The target was the bacterial mRNA interferase MazF: MSKEQTFCRGDVVLVSFPYVTEPTRTKVRPAVIIQNNVGNRFSPNLIVAAISSQLPRREYPPNLIVRQDSPEAEGTGLDGDSVIQAEVILTVPKTSVVKRLGQFNDVTMRAIDQCVKVSLGL

The starting nanobody, numbered sequentially like the target, was: QVQLQESGGGLVQPGSSLRLSCAASGFKRPPLGMAWVRQAPGKGPEWVSSILADNAFPWYATSVKGRFSISRDNPSKTLYLQMNSLRPEDSAVYYCARARYFDEDGEYDYRGQGTQVTVSS

Co-folded model of the target and the binder:
């Protein structure tokens, strides 16, 4: 990843992180950056919400479903139906970012913000 | 309409090599990654290997690591699996698939008809 890479809140990134039970193995998952842009510029880490391809069996308020054919998916680089899991919040090193896939638009980020507020009791 | 077509299988002796190919088309959005999954008779599907679109992260099941090599030609959108030092337990129908996750716990969708690999003495 280039040292000139700038991460912004709302960016969709593909992140590599270790298995909890087997640290020499990794998994690669998409996530959305929810960290503020001061942190995105100056911290060695990012704060992200996980993105899953497993649509929930029932809706949970911290989850936002993004259909691949919907306006919310435009520009994100996501390759299918996805769920933003605002209850699955992780701090990851910038070095664990495999690829920046795209970005959510402002309208969708406002919806994600509401999901984050629900998940965190704010 | 998503179409995946596997080819390159065959009947070979133990220790031989084969190279599988998968031609992919019809995805609405470019896949983030692709995978090989195999299925032997009477067994469930087994993940073999995954790769990101830009060849940046090849990943392998423990049973094939060091023997198999996955790659993708981005211009032709063709996925490959180079299989070396083949063993009888590698015998299976091999399918290519879109990888939504890139590990043994991953989610795979869309697959072709498969290509048969048979390793016997």
């Amino acid at each position: 990843m280039s040292k000139e890479q700038t991460f912004c809140r709302g960016d969709v990134v593909l992140v590599s992180f270790p298995y909890v039970t087997e640290p020499t193995r990794t998994k690669v998952r998409p996530a959305v950056i929810i960290q503020n842009n001061v942190g995105n510029r100056f911290s060695p880490n990012l704060i992200v919400a996980a993105i899953s391809s497993q649509l929930p069996r029932r809706e949970y308020p911290p989850n936002l479903i993004v259909r691949q054919d919907s306006p919310e998916a435009e520009g994100t680089g996501l390759d299918g139906d996805s769920v933003i899991q605002a209850e699955v919040i992780l701090t990851v090193p910038k070095t664990s970012v495999v690829k920046r896939l795209g970005q959510f638009n402002d309208v969708t980020m406002r919806a994600i913000d509401q999901c984050v507020k629900v998940s965190l009791g704010l | 309409q998503v179409q995946l077509q596997e080819s390159g299988g065959g009947l070979v002796q133990p220790g031989s090599s084969l190279r599988l190919s998968c031609a992919a088309s019809g995805f609405k959005r470019p896949p983030l990654g692709m995978a090989w999954v195999r299925q032997a008779p009477g067994k469930g599907p087994e993940w073999v290997s995954s790769i990101l679109a830009d060849n940046a992260f090849p990943w392998y099941a423990t049973s094939v690591k060091g023997r198999f090599s996955i790659s993708r030609d981005n211009p032709s959108k063709t996925l490959y699996l180079q299989m070396n030092s083949l063993r009888p337990e590698d015998s299976a129908v091999y399918y290519c698939a879109r990888a939504r996750y890139f590990d043994e716990d991953g989610e795979y969708d869309y697959r072709g008809q498969g290509t048969q690999v048979t390793v016997s003495s």

All structures and binding effects here were computed, and would need experiments to confirm them.

## Step 1: Positions 33, 57 and 103

A change was made to the binder: p.Gly33Ile/p.Phe57Val/p.Asp103Ser. The predicted outcome for binding was a large improvement, and this variant became the incumbent, the design to build on.

In CDR3, Asp103 had rested against the target's Lys27 and formed a salt bridge with its Arg29; serine instead hydrogen-bonded to target Tyr19. In CDR2, valine gave up Phe57's contact with target Val98, while position 33 in CDR1 made no lasting contact either way.

Elsewhere, binder Arg98 gained a salt bridge to target Asp79, and binder Arg100 and Phe102 gained hydrogen bonds to the target backbone at Gly80 and Val28, respectively. Phe102 left target Leu14, and binder Glu107 lost its bonds to target Ser53 and Gln54. CDR3 may have settled into a better fit, but no single mutation could be credited.

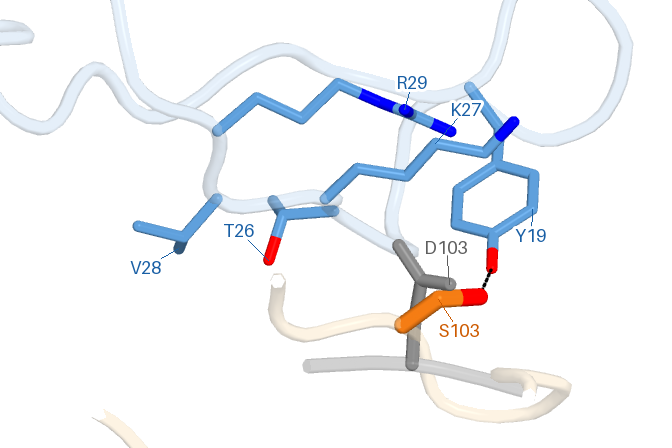
The p.Asp103Ser site near target Tyr19, Lys27 and Arg29, with the old side chain gray, the new one orange and target residues blue. Throughout, dashed lines are the polar contacts of just the one model drawn; only those that persist from model to model count as bonds in the text.

## Step 2: Positions 28, 30 and 59

What p.Lys28Arg/p.Pro30Tyr/p.Trp59Val did to predicted binding, relative to the incumbent, was reduce it sharply, so it was set aside.

In CDR1, arginine lay against target Gln68 just as lysine had, and tyrosine lost the proline's faint touch on target Asp79. In CDR2, valine did not reproduce Trp59's packing against target Val28. Binder Leu52 shifted from target Leu14 to Val28, and binder Arg29 reached target Gly77. Losing the broad tryptophan ring plausibly cost hydrophobic contact, although removing a proline could also have loosened CDR1.

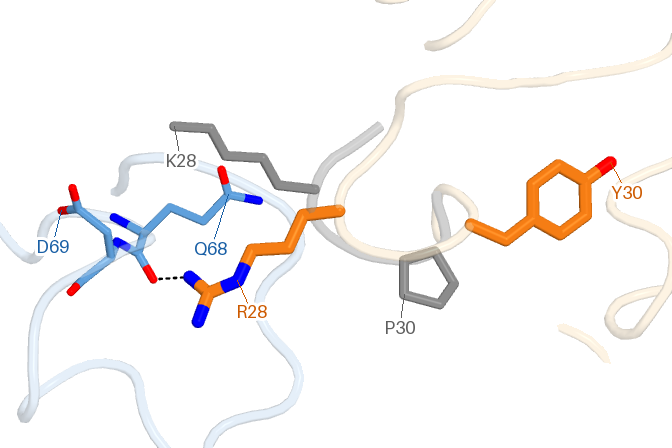
The p.Lys28Arg/p.Pro30Tyr mutations beside target Gln68 and Asp69.

## Step 3: Positions 59, 100 and 104

Next, p.Trp59Tyr/p.Arg100His/p.Glu104Trp was expected to weaken the complex greatly. The incumbent stayed.

The variant could not be placed reliably on MazF, so only the old contacts offered clues. Binder Arg100 had nestled against target Ser53, Asp79 and Gly80, pairing with the Asp79 charge and hydrogen-bonding to Ser82 and the backbone of Gly80 and Asp81. Histidine, shorter and mostly neutral, seemed unlikely to sustain that network. Also at stake were Trp59's contact with target Val28 and Glu104's salt bridge to target Arg25.

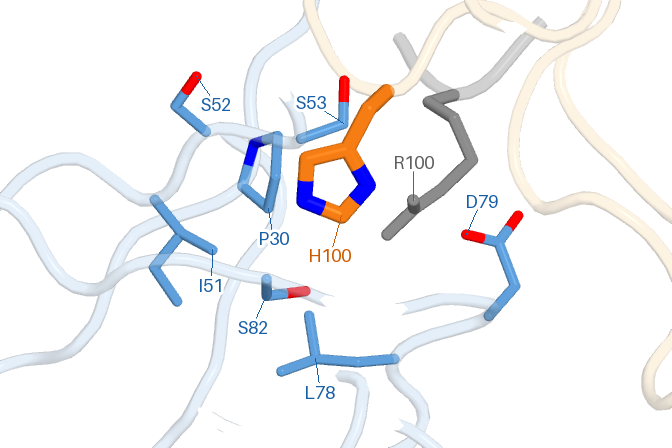
The p.Arg100His site, with target Ser53, Asp79 and Ser82.

## Step 4: Positions 98 and 102

In terms of predicted binding, p.Arg98Leu/p.Phe102Arg made the binder far inferior to the incumbent, and it was dropped.

In CDR3, Arg98 had held target Asp79 by both charge and backbone, which a leucine side chain could not do. Phe102 had lain against target Val28, their backbones hydrogen-bonded, and arginine probably suited that nonpolar neighbour poorly. With no dependable model of the new complex, both explanations remained inferences.

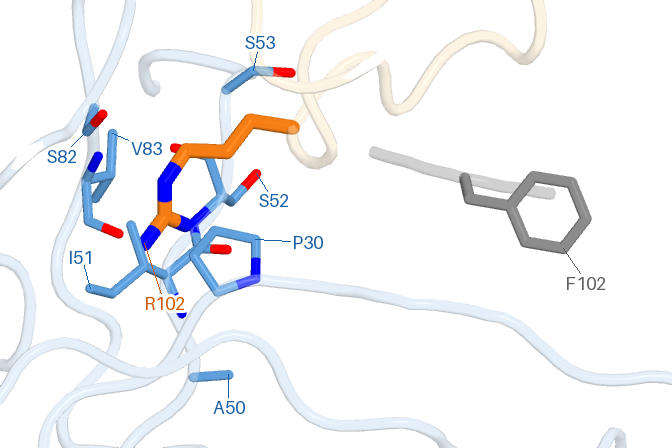
The p.Phe102Arg site, with the variant laid onto the earlier design's pose, near target Pro30, Ser52 and Ser82.

## Step 5: Positions 30, 101 and 107

With p.Pro30Thr/p.Tyr101Gly/p.Glu107Asp applied, computed binding was greatly reduced, and the incumbent held.

Binder Pro30 and Glu107 had only grazed target Asp79 and Gln54, respectively, whereas Tyr101 in CDR3 had leaned on target Arg29. Glycine removed that ring and added backbone freedom. That made it a reasonable suspect, but the variant's position on the target was too uncertain to check.

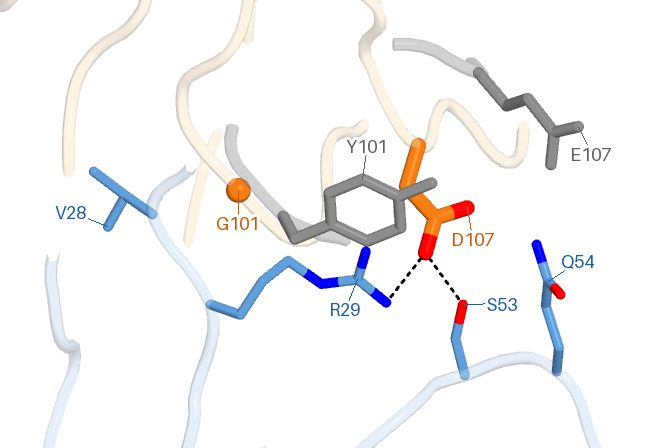
The p.Tyr101Gly/p.Glu107Asp mutations with target Val28, Arg29, Ser53 and Gln54.

## Step 6: Positions 28 and 54

The binder then received p.Lys28Arg/p.Asp54Ser. The predicted outcome for binding was essentially no change, and neither mutation was kept.

Binder Arg28 preserved the contact with target Gln68 and added a salt bridge to target Asp69. In CDR2, Asp54 had paired with target Lys99, which serine merely brushed. A charge pair gained may have offset a charge pair lost, or neither may have mattered much.

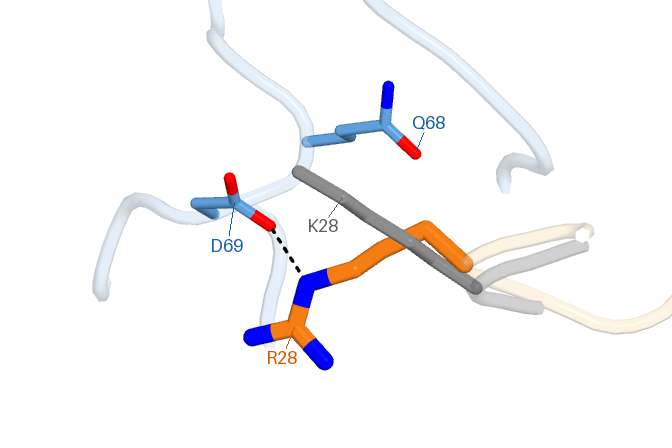
The p.Lys28Arg site next to target Gln68 and Asp69.

## Step 7: Positions 52, 101 and 105

What p.Leu52Thr/p.Tyr101Val/p.Asp105Tyr did to modelled binding was reduce it severely, leaving the incumbent in place.

No trustworthy arrangement emerged. Previously, Leu52 in CDR2 had made hydrophobic contact with target Leu14, while in CDR3 Tyr101 had met target Arg29 and Asp105 had paired with target Arg25. Threonine was more polar than leucine, valine lacked an aromatic face, and tyrosine carried no charge, so any of them could have contributed.

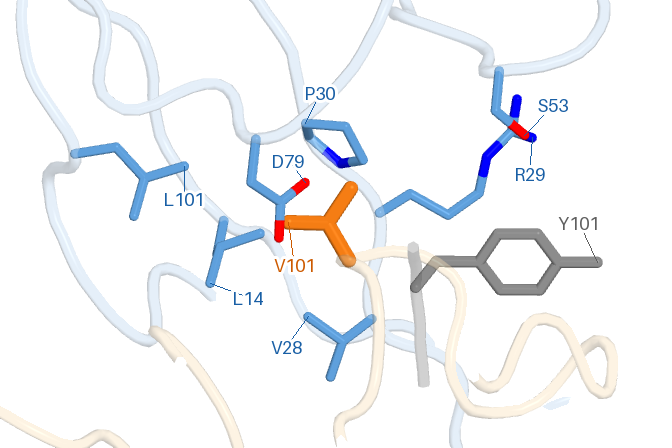
The p.Tyr101Val site among target Val28, Arg29, Pro30 and Ser53.

## Step 8: Positions 29, 104 and 105

The combination p.Arg29Ser/p.Glu104Trp/p.Asp105Tyr was expected to weaken the complex substantially, and was not carried forward.

The binder's Glu104 and Asp105 had each formed a salt bridge with target Arg25. Bulky, neutral aromatics presumably erased that charge match. In CDR1, serine also shortened a side chain that had reached target Asp79. The new contacts could not be modelled with confidence.

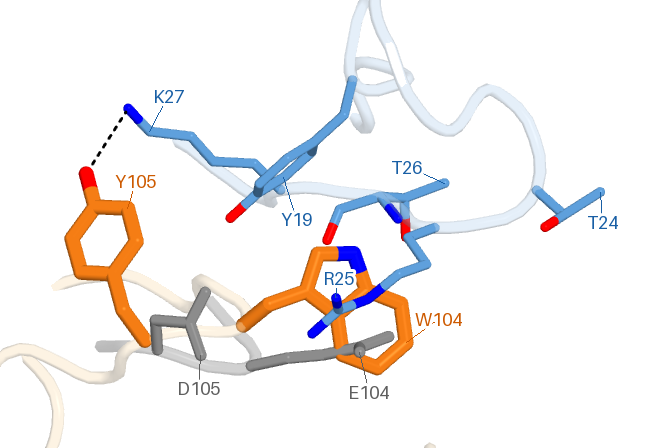
The p.Glu104Trp/p.Asp105Tyr mutations near target Tyr19, Arg25 and Lys27.

## Step 9: Positions 56 and 57

In terms of predicted binding, p.Ala56Ser/p.Val57Ile made the binder superior to the incumbent, which it replaced.

Both mutations lay in CDR2. Position 56 had no stable target contact before or after. Isoleucine, a carbon larger than valine, reached target Val98 where valine had not, although binder Leu52 lost contact with target Leu14. Renewed hydrophobic packing at Val98 was a likely explanation, but a contribution from the serine could not be excluded.

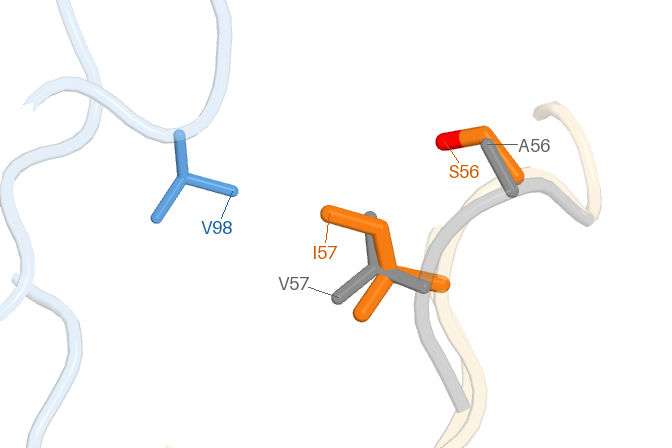
The p.Ala56Ser/p.Val57Ile mutations with target Val98.

## Step 10: Positions 28, 29 and 57

With p.Lys28Phe/p.Arg29Tyr/p.Ile57Phe applied, predicted binding fell steeply, and the new incumbent stayed.

In that incumbent, binder Lys28 touched target Gln68 and paired with Asp69, while binder Arg29 hydrogen-bonded to the Gln68 backbone and lay against target Asp79. The aromatics removed positive charge beside these acidic residues, a plausible cost. Whether Phe57 retained isoleucine's contact with target Val98 was unknown, since the variant had no reliable placement.

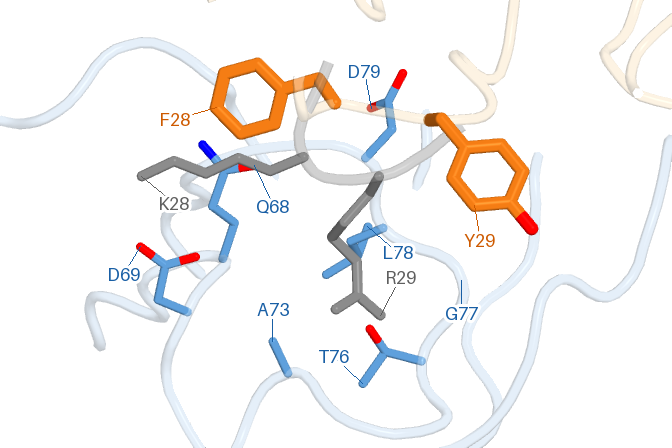
The p.Lys28Phe/p.Arg29Tyr mutations, with the variant laid onto the earlier design's pose, near target Gln68, Asp69 and Asp79.

## Step 11: Positions 100, 101 and 103

A change was made within CDR3: p.Arg100Asn/p.Tyr101Phe/p.Ser103Thr. The computed outcome for binding was a large decline, and it was discarded.

The incumbent's Tyr101 now lay against target Arg29, Pro30, Ser52 and Ser53, hydrogen-bonding to the side chain and backbone of Ser53. Phenylalanine kept the ring but lacked the hydroxyl. Asparagine lacked Arg100's reach and charge for target Asp79, and threonine added a methyl where Ser103 had bonded to target Tyr19. The resulting geometry was uncertain, and these possible costs could not be separated.

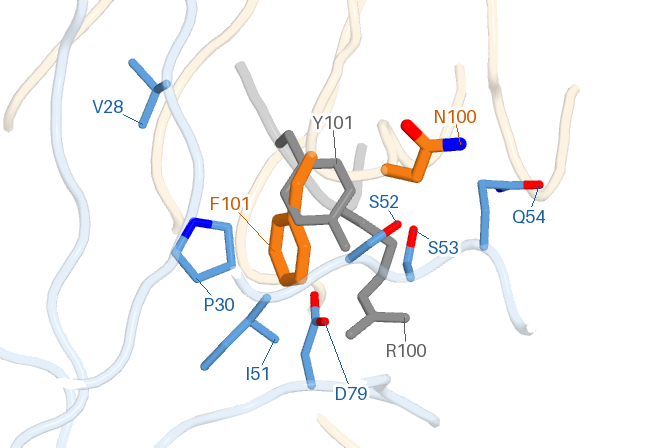
The p.Arg100Asn/p.Tyr101Phe mutations with target Pro30, Ser52, Ser53 and Asp79.

## Step 12: Positions 98 and 105

What p.Arg98Pro/p.Asp105Glu did to predicted binding was reduce it greatly, so the incumbent remained.

Proline lost Arg98's salt bridge and hydrogen bond to target Asp79, and may have strained CDR3. Glu105 kept the salt bridge to target Arg25 and rested against it, but lost aspartate's hydrogen bond and packing with target Tyr19. Binder Arg29 also released the target's Gln68 backbone. New contacts, from binder Trp59 to target Val98 and binder Ser103 to target Lys27, apparently did not compensate.

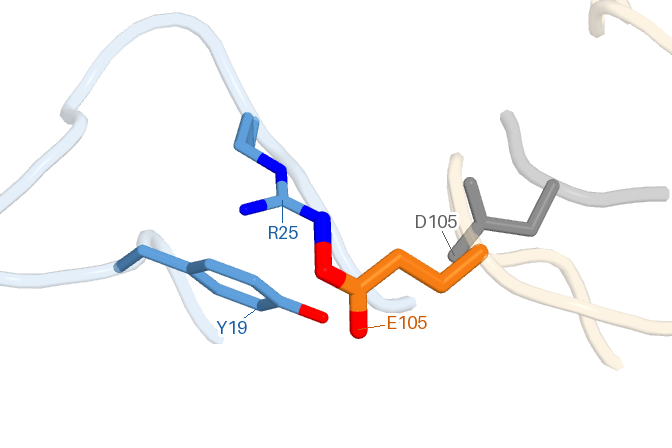
The p.Asp105Glu site beside target Tyr19 and Arg25.

## Step 13: Positions 59, 100 and 104 revisited

The variant p.Trp59Met/p.Arg100Gln/p.Glu104Gln was expected to form a much weaker complex, and was passed over.

Glutamine could still make hydrogen bonds, but could replace neither Arg100's salt bridge to target Asp79 nor Glu104's to target Arg25. Methionine offered target Val28 less surface than tryptophan had. Although no convincing bound structure emerged, the result hinted that polarity alone was a poor substitute for charge here.

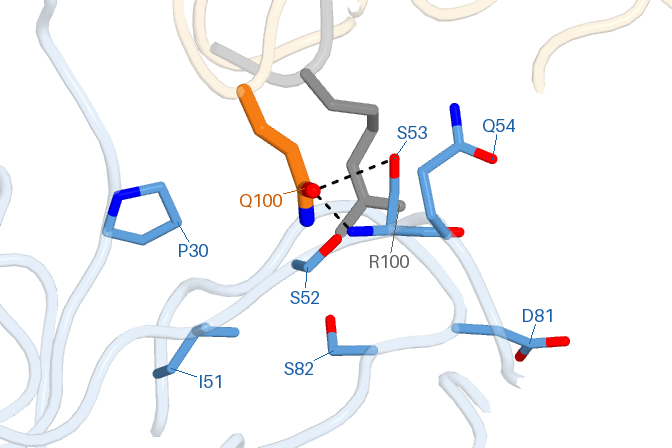
The p.Arg100Gln site near target Ser53, Asp81 and Ser82.

## Step 14: Positions 101 and 105

In terms of modelled binding, p.Tyr101Arg/p.Asp105Phe left the binder far inferior to the incumbent, which was retained.

Arginine put a positive charge where Tyr101 had lain against target Arg29, possibly causing repulsion. Phenylalanine could supply neither Asp105's hydrogen bond to target Tyr19 nor its salt bridge to target Arg25. These readings rested on the old contacts, because the new complex was poorly defined.

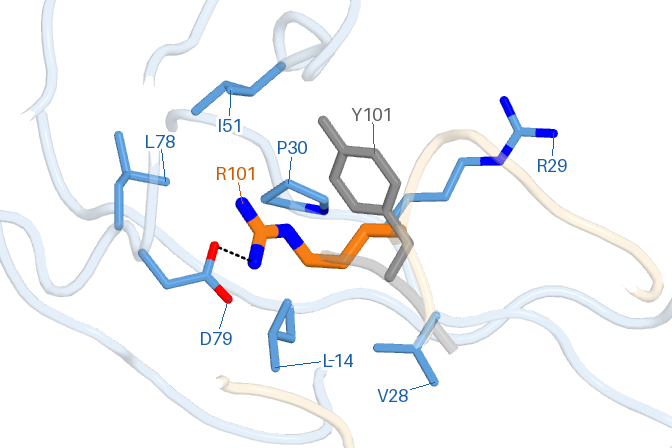
The p.Tyr101Arg site with target Val28, Arg29, Pro30 and Asp79.

## Step 15: Positions 57 and 103

With p.Ile57Tyr/p.Ser103Ile applied, predicted binding was reduced, and the incumbent stood.

Tyr57 still reached target Val98, but Ile103 lost serine's hydrogen bond to target Tyr19 and only skimmed target Val28. Binder Arg100 lost its bond to the target's Gly80 backbone, and binder Asp105 its salt bridge to target Arg25. These losses perhaps outweighed new contacts from binder Leu52, Tyr101 and Phe102 to target Leu14, Ser82 and Lys27, respectively.

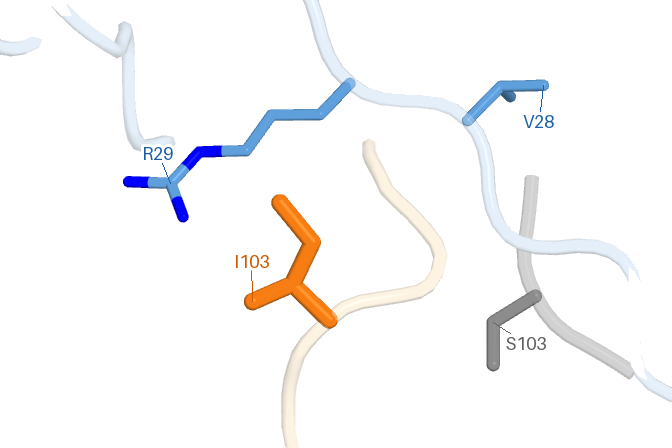
The p.Ser103Ile site, with the old binder laid onto the new pose, beside target Val28 and Arg29.

## What MazF wanted from a binder

The best design came from step 9 and carried p.Gly33Ile/p.Ala56Ser/p.Phe57Ile/p.Asp103Ser relative to the start. It was predicted to bind far better than the starting nanobody, with moderate confidence in its interface.

Its sequence was: QVQLQESGGGLVQPGSSLRLSCAASGFKRPPLIMAWVRQAPGKGPEWVSSILADNSIPWYATSVKGRFSISRDNPSKTLYLQMNSLRPEDSAVYYCARARYFSEDGEYDYRGQGTQVTVSS

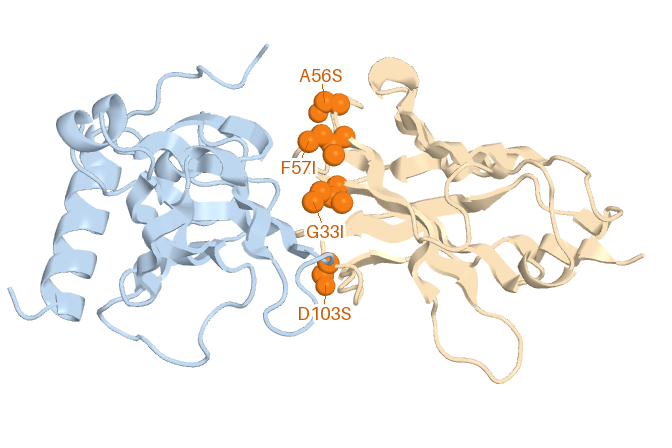
The whole final complex, with the target pale blue, the binder pale orange and side chains that differ from the start as orange spheres.

The predictions favored an interface carried by CDR3. Arginines at 98 and 100 engaged target Asp79, with Arg100 also bonding to the adjoining backbone. Tyrosine at 101 offered a ring and a hydroxyl to the target patch around Arg29 and Ser53, and phenylalanine at 102 covered target Val28. A small, polar serine at 103 met target Tyr19, while acids at 104 and 105 matched target Arg25.

Around that core, the favored design kept positive side chains at binder positions 28 and 29, near target Asp69 and Asp79. Hydrophobic support came from binder Leu32, Ile57 and Trp59, against target Leu101, Val98 and Val28, respectively. Arginine at binder position 28 together with serine at 54 was tolerated.

The predictions disfavored variants that neutralized the charges of CDR1 or CDR3, replaced the binder's Trp59, Tyr101 or Phe102, or put branched side chains at 103. Because mutations always came in groups, these preferences were firmer for the combinations than for any single residue.